# Fitting a minibinder to a bacterial VOC family protein

A loop proline is the landmark of this site on a bacterial VOC family protein. Near it lie strands bearing aromatic and aliphatic side chains, with basic residues at the edges.

Target: MSFESKDTAAREGKGGGLQINPYLFFNGNCEAAFTYYAEILGGTIVAMLPHEGTPAAEQVPAEWLGKVLHAKLKIGDQFLMASDAPPGRFAPPQGFSVNINIESPQEAERIFEALAKDGKVTMPIGQTFWALRFGMLVDQFGTPWMINCQEAS

Starting binder, 65 residues: QYFILDPKDPDFLFKLPFFLFYQFERLEDGEITEDELIEIFREAFKNAPKQAKAALRMLEKIRKQ

A model of the two together, with the target as the first chain:
Amino acid sequence: MSFESKDTAAREGKGGGLQINPYLFFNGNCEAAFTYYAEILGGTIVAMLPHEGTPAAEQVPAEWLGKVLHAKLKIGDQFLMASDAPPGRFAPPQGFSVNINIESPQEAERIFEALAKDGKVTMPIGQTFWALRFGMLVDQFGTPWMINCQEAS
Amino acid sequence: QYFILDPKDPDFLFKLPFFLFYQFERLEDGEITEDELIEIFREAFKNAPKQAKAALRMLEKIRKQ
């Protein structure tokens, strides 16, 4: 575990402009989820801090010590953040989806298929009246996604 | 000035990593010295000595990397 930022680009989004970054909560599988997302989306994990060895250690049961207190994933100029929710505070995500806009139909299909593995397809990826490819899924970690592939204007 | 973190706060576990990463980034960027960060941790956890000790141990481990 390291607090050192080895990627100074991880801070470039803090130049005073507005950013919207999803913060996701998991029920013990945050590290596995973010490791998988980094691989699929071509991202870099810039923070992955367990509860163990931090001031949080006495606030969680022993089985939670290795779970994620905070994680940050950089994808291009964007970030996702996450935690394993404190015991008793987890609720499955509902009422939203993380939308991925992408211009390549081949990449849209690859990403959709990878995220859908061992998950649930809620709308099969395919052509619609607004998109070259569109699909919806809930992945194996419980995160709801949309893939929206439209031609670059 | 008032960076007090109370382990009895129901949001302690959520606030903690934002506090830690903020301070460590300032140390890395040279905005604060190591001695200043020690004082920041002691003030932030002044009513939580076990948590203060844990934070100082994190700083010690980072120095050794």

The structures and all changes in binding described here came from modelling, not from experiment. Each step introduced binder mutations into the working design, the best so far, and was judged against it.

## Helix 1 and the loop before it

The first step combined P10A, L13M, F18Y and F21L. P10's backbone had hydrogen-bonded to target R89, while L13 touched target A56, Q59 and P86, F18 target Y23, and F21 target F3, A47, L49 and H70. Predicted affinity decreased sharply. No reliable binding mode remained to reveal the cause, and the starting design stayed.

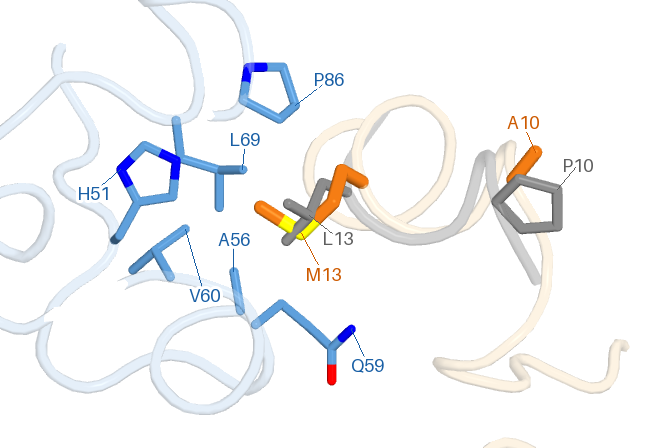
L13M and P10A near target A56, Q59 and P86, with old side chains gray, new ones orange and target residues blue. The close-ups each come from a single predicted structure, whose polar contacts are dashed; the text counts only contacts that most of the models share.

F12I and K50E altered a ring resting on target P55 and Q59 and a lysine beside target E58. Predicted affinity was lower, so both were dropped. I12 no longer reached target P55, and E50 put like charges together; either may have hurt.

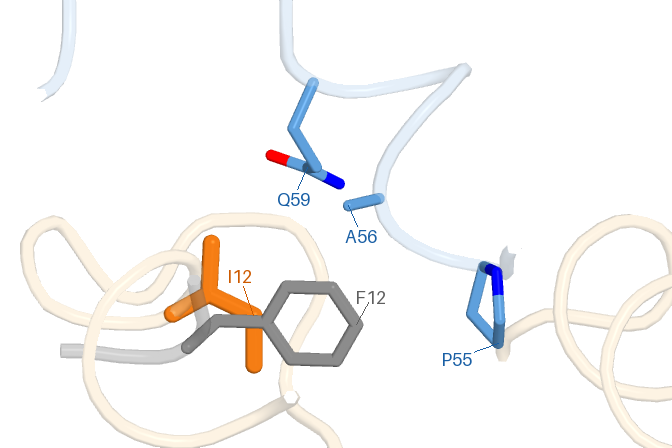
F12I beside target P55, A56 and Q59.

F14I replaced a ring lying against target Y23 and F25, and Y22E a residue with no lasting contact. Predicted affinity increased, and this became the working design. I14 met target F25 and P86, while L13 gained target V60. The smaller, branched side chain may have let the helix settle closer, though Y22E could have contributed.

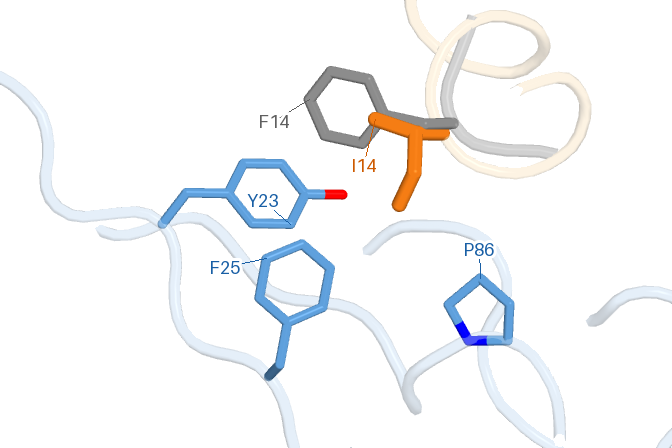
F14I with target Y23, F25 and P86.

Next came K15E, P17G and F21V. K15 had no regular partner, P17 touched target L69 and H70, and F21 held its original contacts. The set was predicted to be beneficial and was kept. V21 retained the ring's partners and G17 only grazed its own, but L13 gained target L69, and F18 target H70 and M81. Less bulk plausibly allowed a closer approach.

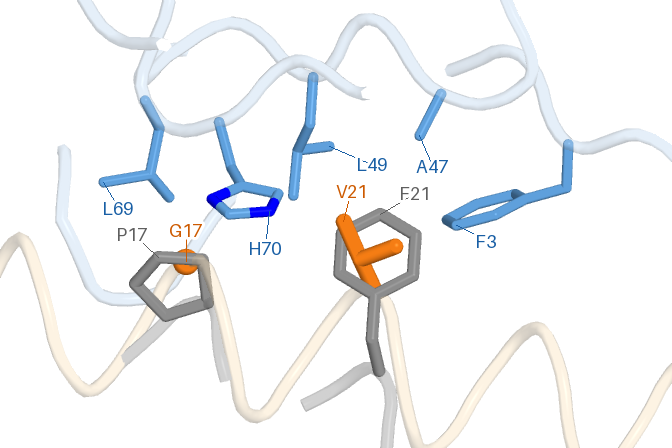
F21V and P17G facing target A47, L49, L69 and H70.

## The hydrophobic patch and its charged rim

D11E and E25K changed salt-bridge partners of target R89 and K72. With them came L13E, against target A56, V60, L69 and P86, and F18Y, against target Y23, H70 and M81. Predicted affinity was far lower, and the set was discarded. Both bridges faded, while Y18 kept its partners. E13 hydrogen-bonded to target H51, but probably paid for placing a charge among nonpolar groups.

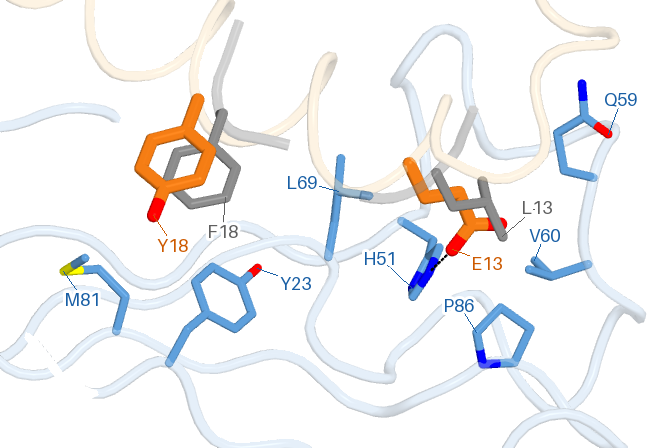
L13E and F18Y among target Y23, H51, L69 and M81.

E28S and E31T removed acids that had met target F3 and S5, and target R11, respectively. The pair was predicted to be neutral and was not adopted. Neither replacement held a contact, suggesting that these peripheral interactions, including the R11 salt bridge, added little.

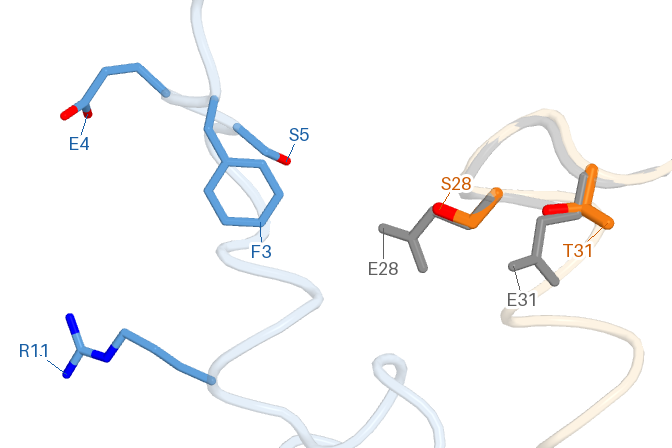
E28S and E31T near target F3, S5 and R11.

F18N and E28P replaced the ring on target Y23, H70 and M81 and the acid by target F3 and S5. Predicted affinity decreased steeply, leaving the working design in place. The complex could not be modelled with confidence. Asparagine sacrifices nonpolar surface, and proline may have disrupted the helix.

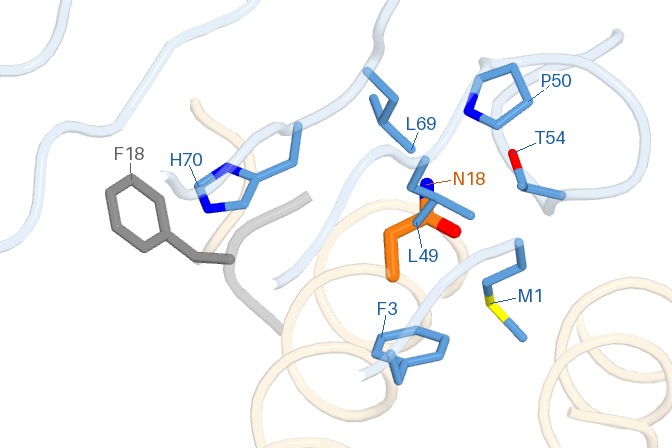
F18N, laid onto the earlier design's pose, near target L49, L69 and H70.

F12D and L13F changed the residues touching target Q59 and target A56, V60, L69 and P86, respectively. They were predicted to be strongly deleterious and were set aside. D12 lost its contact; F13 kept leucine's partners, yet P10 and D11 let go of target R89. The larger ring may have displaced the neighboring loop.

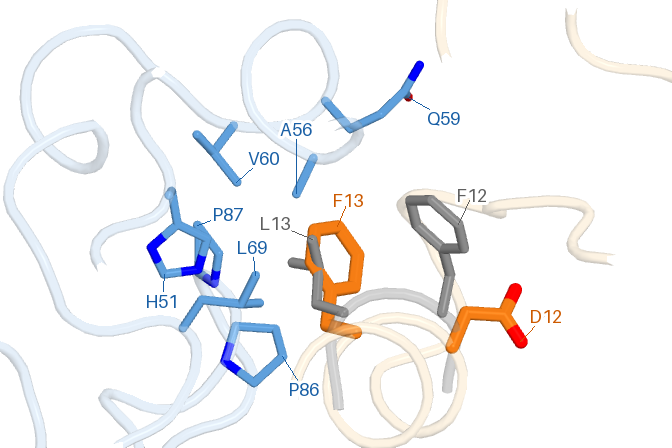
L13F and F12D near target A56, Q59, V60 and L69.

L13P revisited that leucine, together with F24M, whose ring had touched target M1 and F3. Predicted affinity was lower, and neither was retained. P13 merely brushed the target and M24 held no contact, so lost nonpolar burial is a likely explanation.

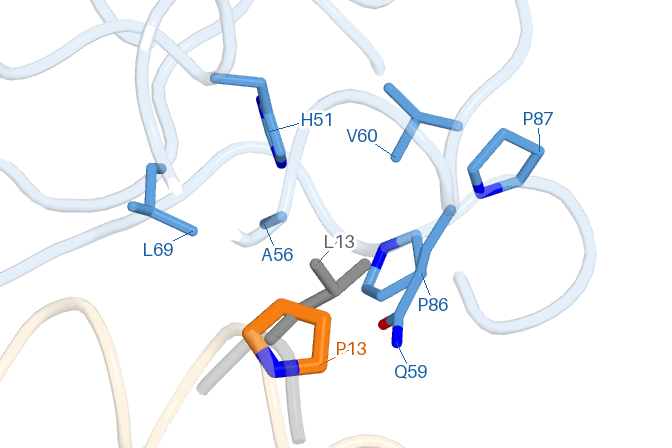
L13P beside target Q59, L69 and P86.

## The strand face and the outer helices

F18I arrived with E34D, I38T and I62H. F18 had lain against target Y23, H70 and M81, and I62 against target M1; the helix 2 pair had no regular partners. Predicted affinity was higher, and all were carried forward. I18 touched only target Y23, and the others held no contact. The contacts do not explain the gain, and no single mutation can be credited.

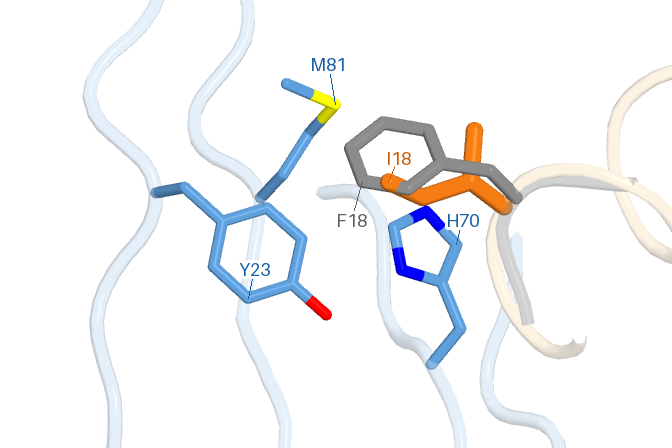
F18I with target Y23, H70 and M81.

The next step joined D11E, I14L, G17S and Q51M. D11 had bridged to target R89, I14 touched target F25 and P86, G17 grazed target L69 and H70, and Q51 met target P55. Predicted affinity decreased greatly, so the working design stood. E11 kept the bridge and M51 added target Q59, but L14 and I18 lost their contacts. Leucine's different branching or serine's extra bulk may have unseated the helix.

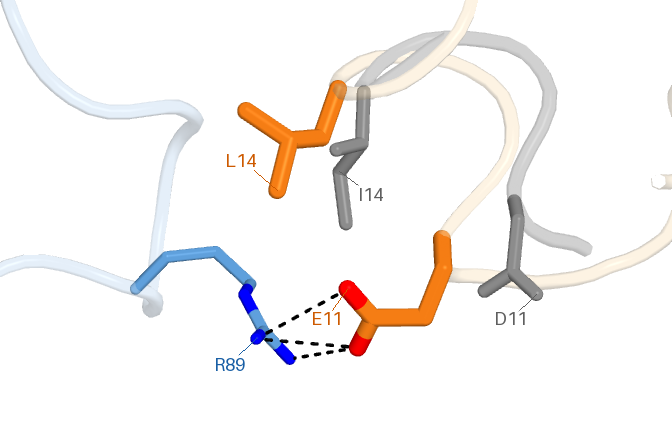
I14L and D11E, with the old binder laid onto the new pose and target R89 drawn.

D11Q, F12Y and Q51L altered the partners of target R89, Q59 and P55, respectively. Predicted affinity was much lower, and they were rejected. L51 stayed on the proline, but Q11 and Y12 made only glancing contact, P10 lost its hydrogen bond, and L13 left target V60 and L69. Removing the charge may have loosened this end.

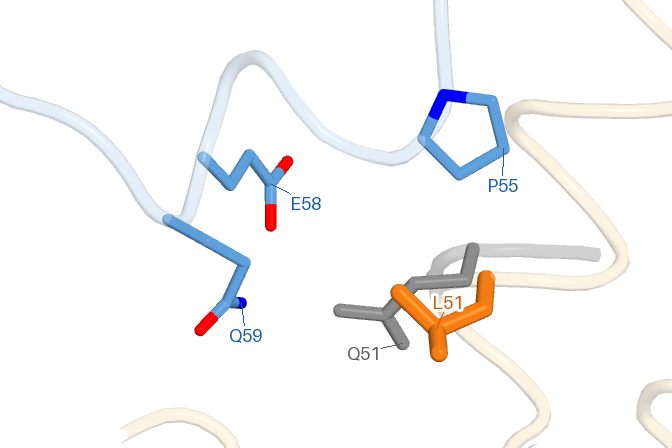
Q51L near target P55, E58 and Q59.

E43Q and A48S changed residues with no persistent target contact. Predicted affinity was essentially unchanged, and so the working design remained. The replacements also stayed clear, as expected of positions outside the interface.

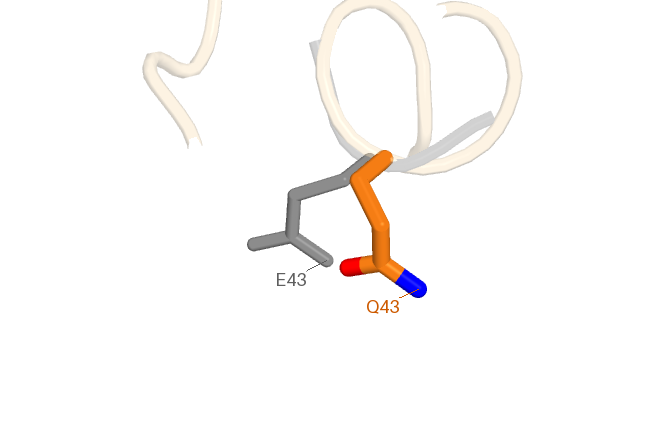
E43Q, with no target residue close enough to draw.

F3P, K8N and K53A likewise involved binder residues without regular partners. They were predicted to be neutral and were not kept. No contacts appeared, and the binder apparently tolerated these changes.

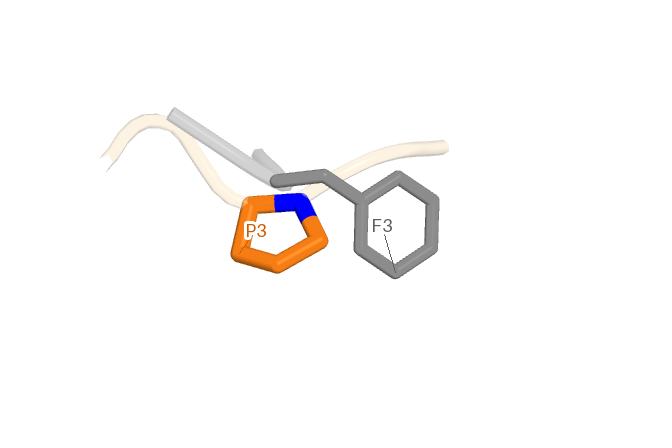
F3P, with no target residue near enough to show.

## Around the target's P55 loop

L16I, F24Y and F45L followed. L16 had rested on target P55, A56 and L69, and F45 on target P55; F24 by now had no stable contact. The combination was predicted to be severely deleterious and was dropped. No dependable pose emerged, perhaps because reshaping positions 16 and 45 spoiled the fit around the proline.

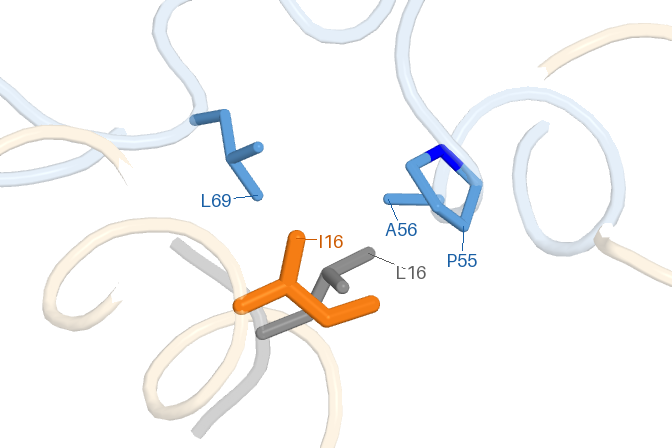
L16I beside target P55, A56 and L69.

Of E22L, F24A, E25K and E31G, only E25K changed a contacting residue, one salt-bridged to target K14 and K72. Predicted affinity decreased markedly, and none was adopted. The binder's placement became uncertain. A lysine facing lysines should be repelled, consistent with the earlier E25K result, although neither step isolated it.

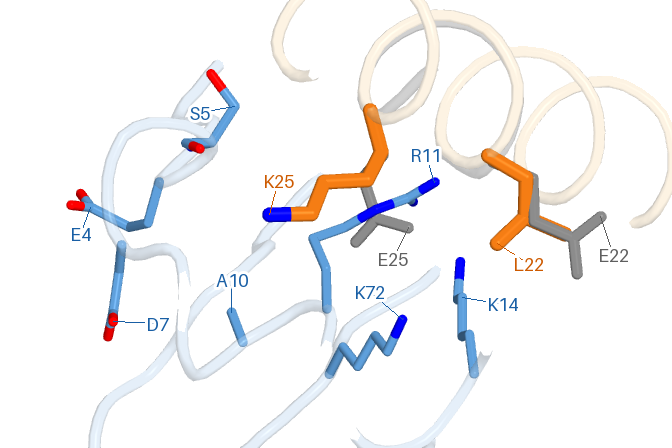
E25K and E22L, laid onto the earlier design's pose, near target R11, K14 and K72.

L16E, E28P, F45L and M58Q came together. L16 and F45 had flanked target P55, M58 touched target G53 and T54, and E28 no longer had a partner. Predicted affinity was far lower, and the working design held. With no trustworthy complex to inspect, added polarity at a nonpolar surface and a proline within the helix were both plausible causes.

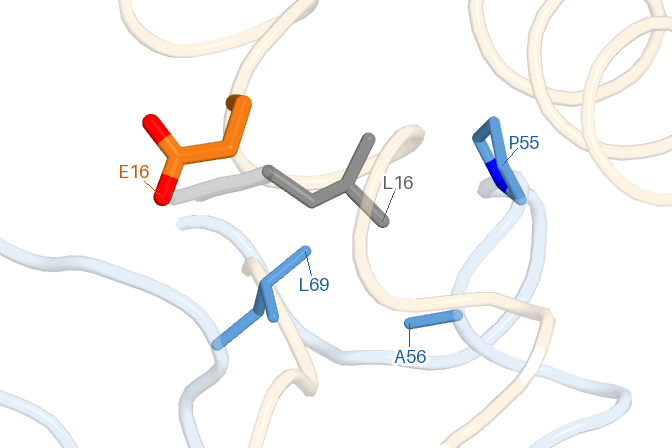
L16E, laid onto the earlier design's pose, by target P55, A56 and L69.

F12W and L13Q were combined with E22P and M58I. F12 had touched target Q59, L13 target A56, Q59, V60, L69 and P86, and M58 target G53 and T54; E22 had no partner. Predicted affinity decreased heavily, and the set was discarded. Modelling found no convincing arrangement, possibly because of polar Q13 or helix-breaking P22.

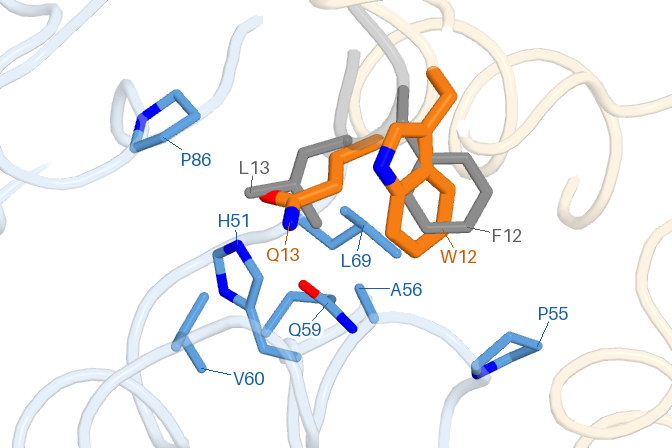
L13Q and F12W near target A56, Q59, V60 and L69.

## What this site asks of a binder

The best design overall carried F14I, K15E, P17G, F18I, F21V, Y22E, E34D, I38T and I62H. Its predicted affinity was far higher than the starting design's, with a confidently modelled interface.

Final binder: QYFILDPKDPDFLIELGIFLVEQFERLEDGEITDDELTEIFREAFKNAPKQAKAALRMLEKHRKQ

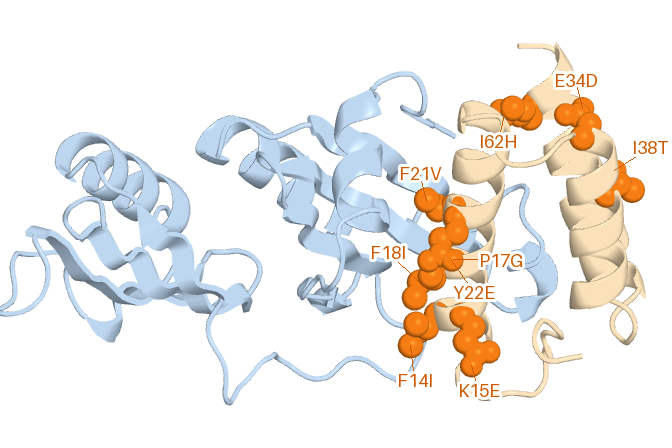
The final complex, target pale blue and binder pale orange, with side chains that differ from the start as orange spheres.

Since mutations always came in groups, preferences at single positions are inferences. The predictions favor compact, branched side chains on helix 1: I14 against target F25 and P86, I18 against target Y23, and V21 against target A47, L49 and H70, with glycine at 17 and L20 on target L49 and T54. They favor keeping L13 amid target A56, V60, L69 and P86, F12 by target Q59, and L16, F45, Q51, A54 and M58 around the target's P55 loop. At the rim, they favor P10 and D11 at target R89, and an acid at 25 facing target K14 and K72.

The predictions argue against polar or bulkier residues at 13, polar ones at 16 or 18, a positive charge at 25, and new prolines within helix 1. Even conservative swaps such as I14L and L16I appeared in sets with much lower predicted affinity, so shape seems to matter here as well as hydrophobicity.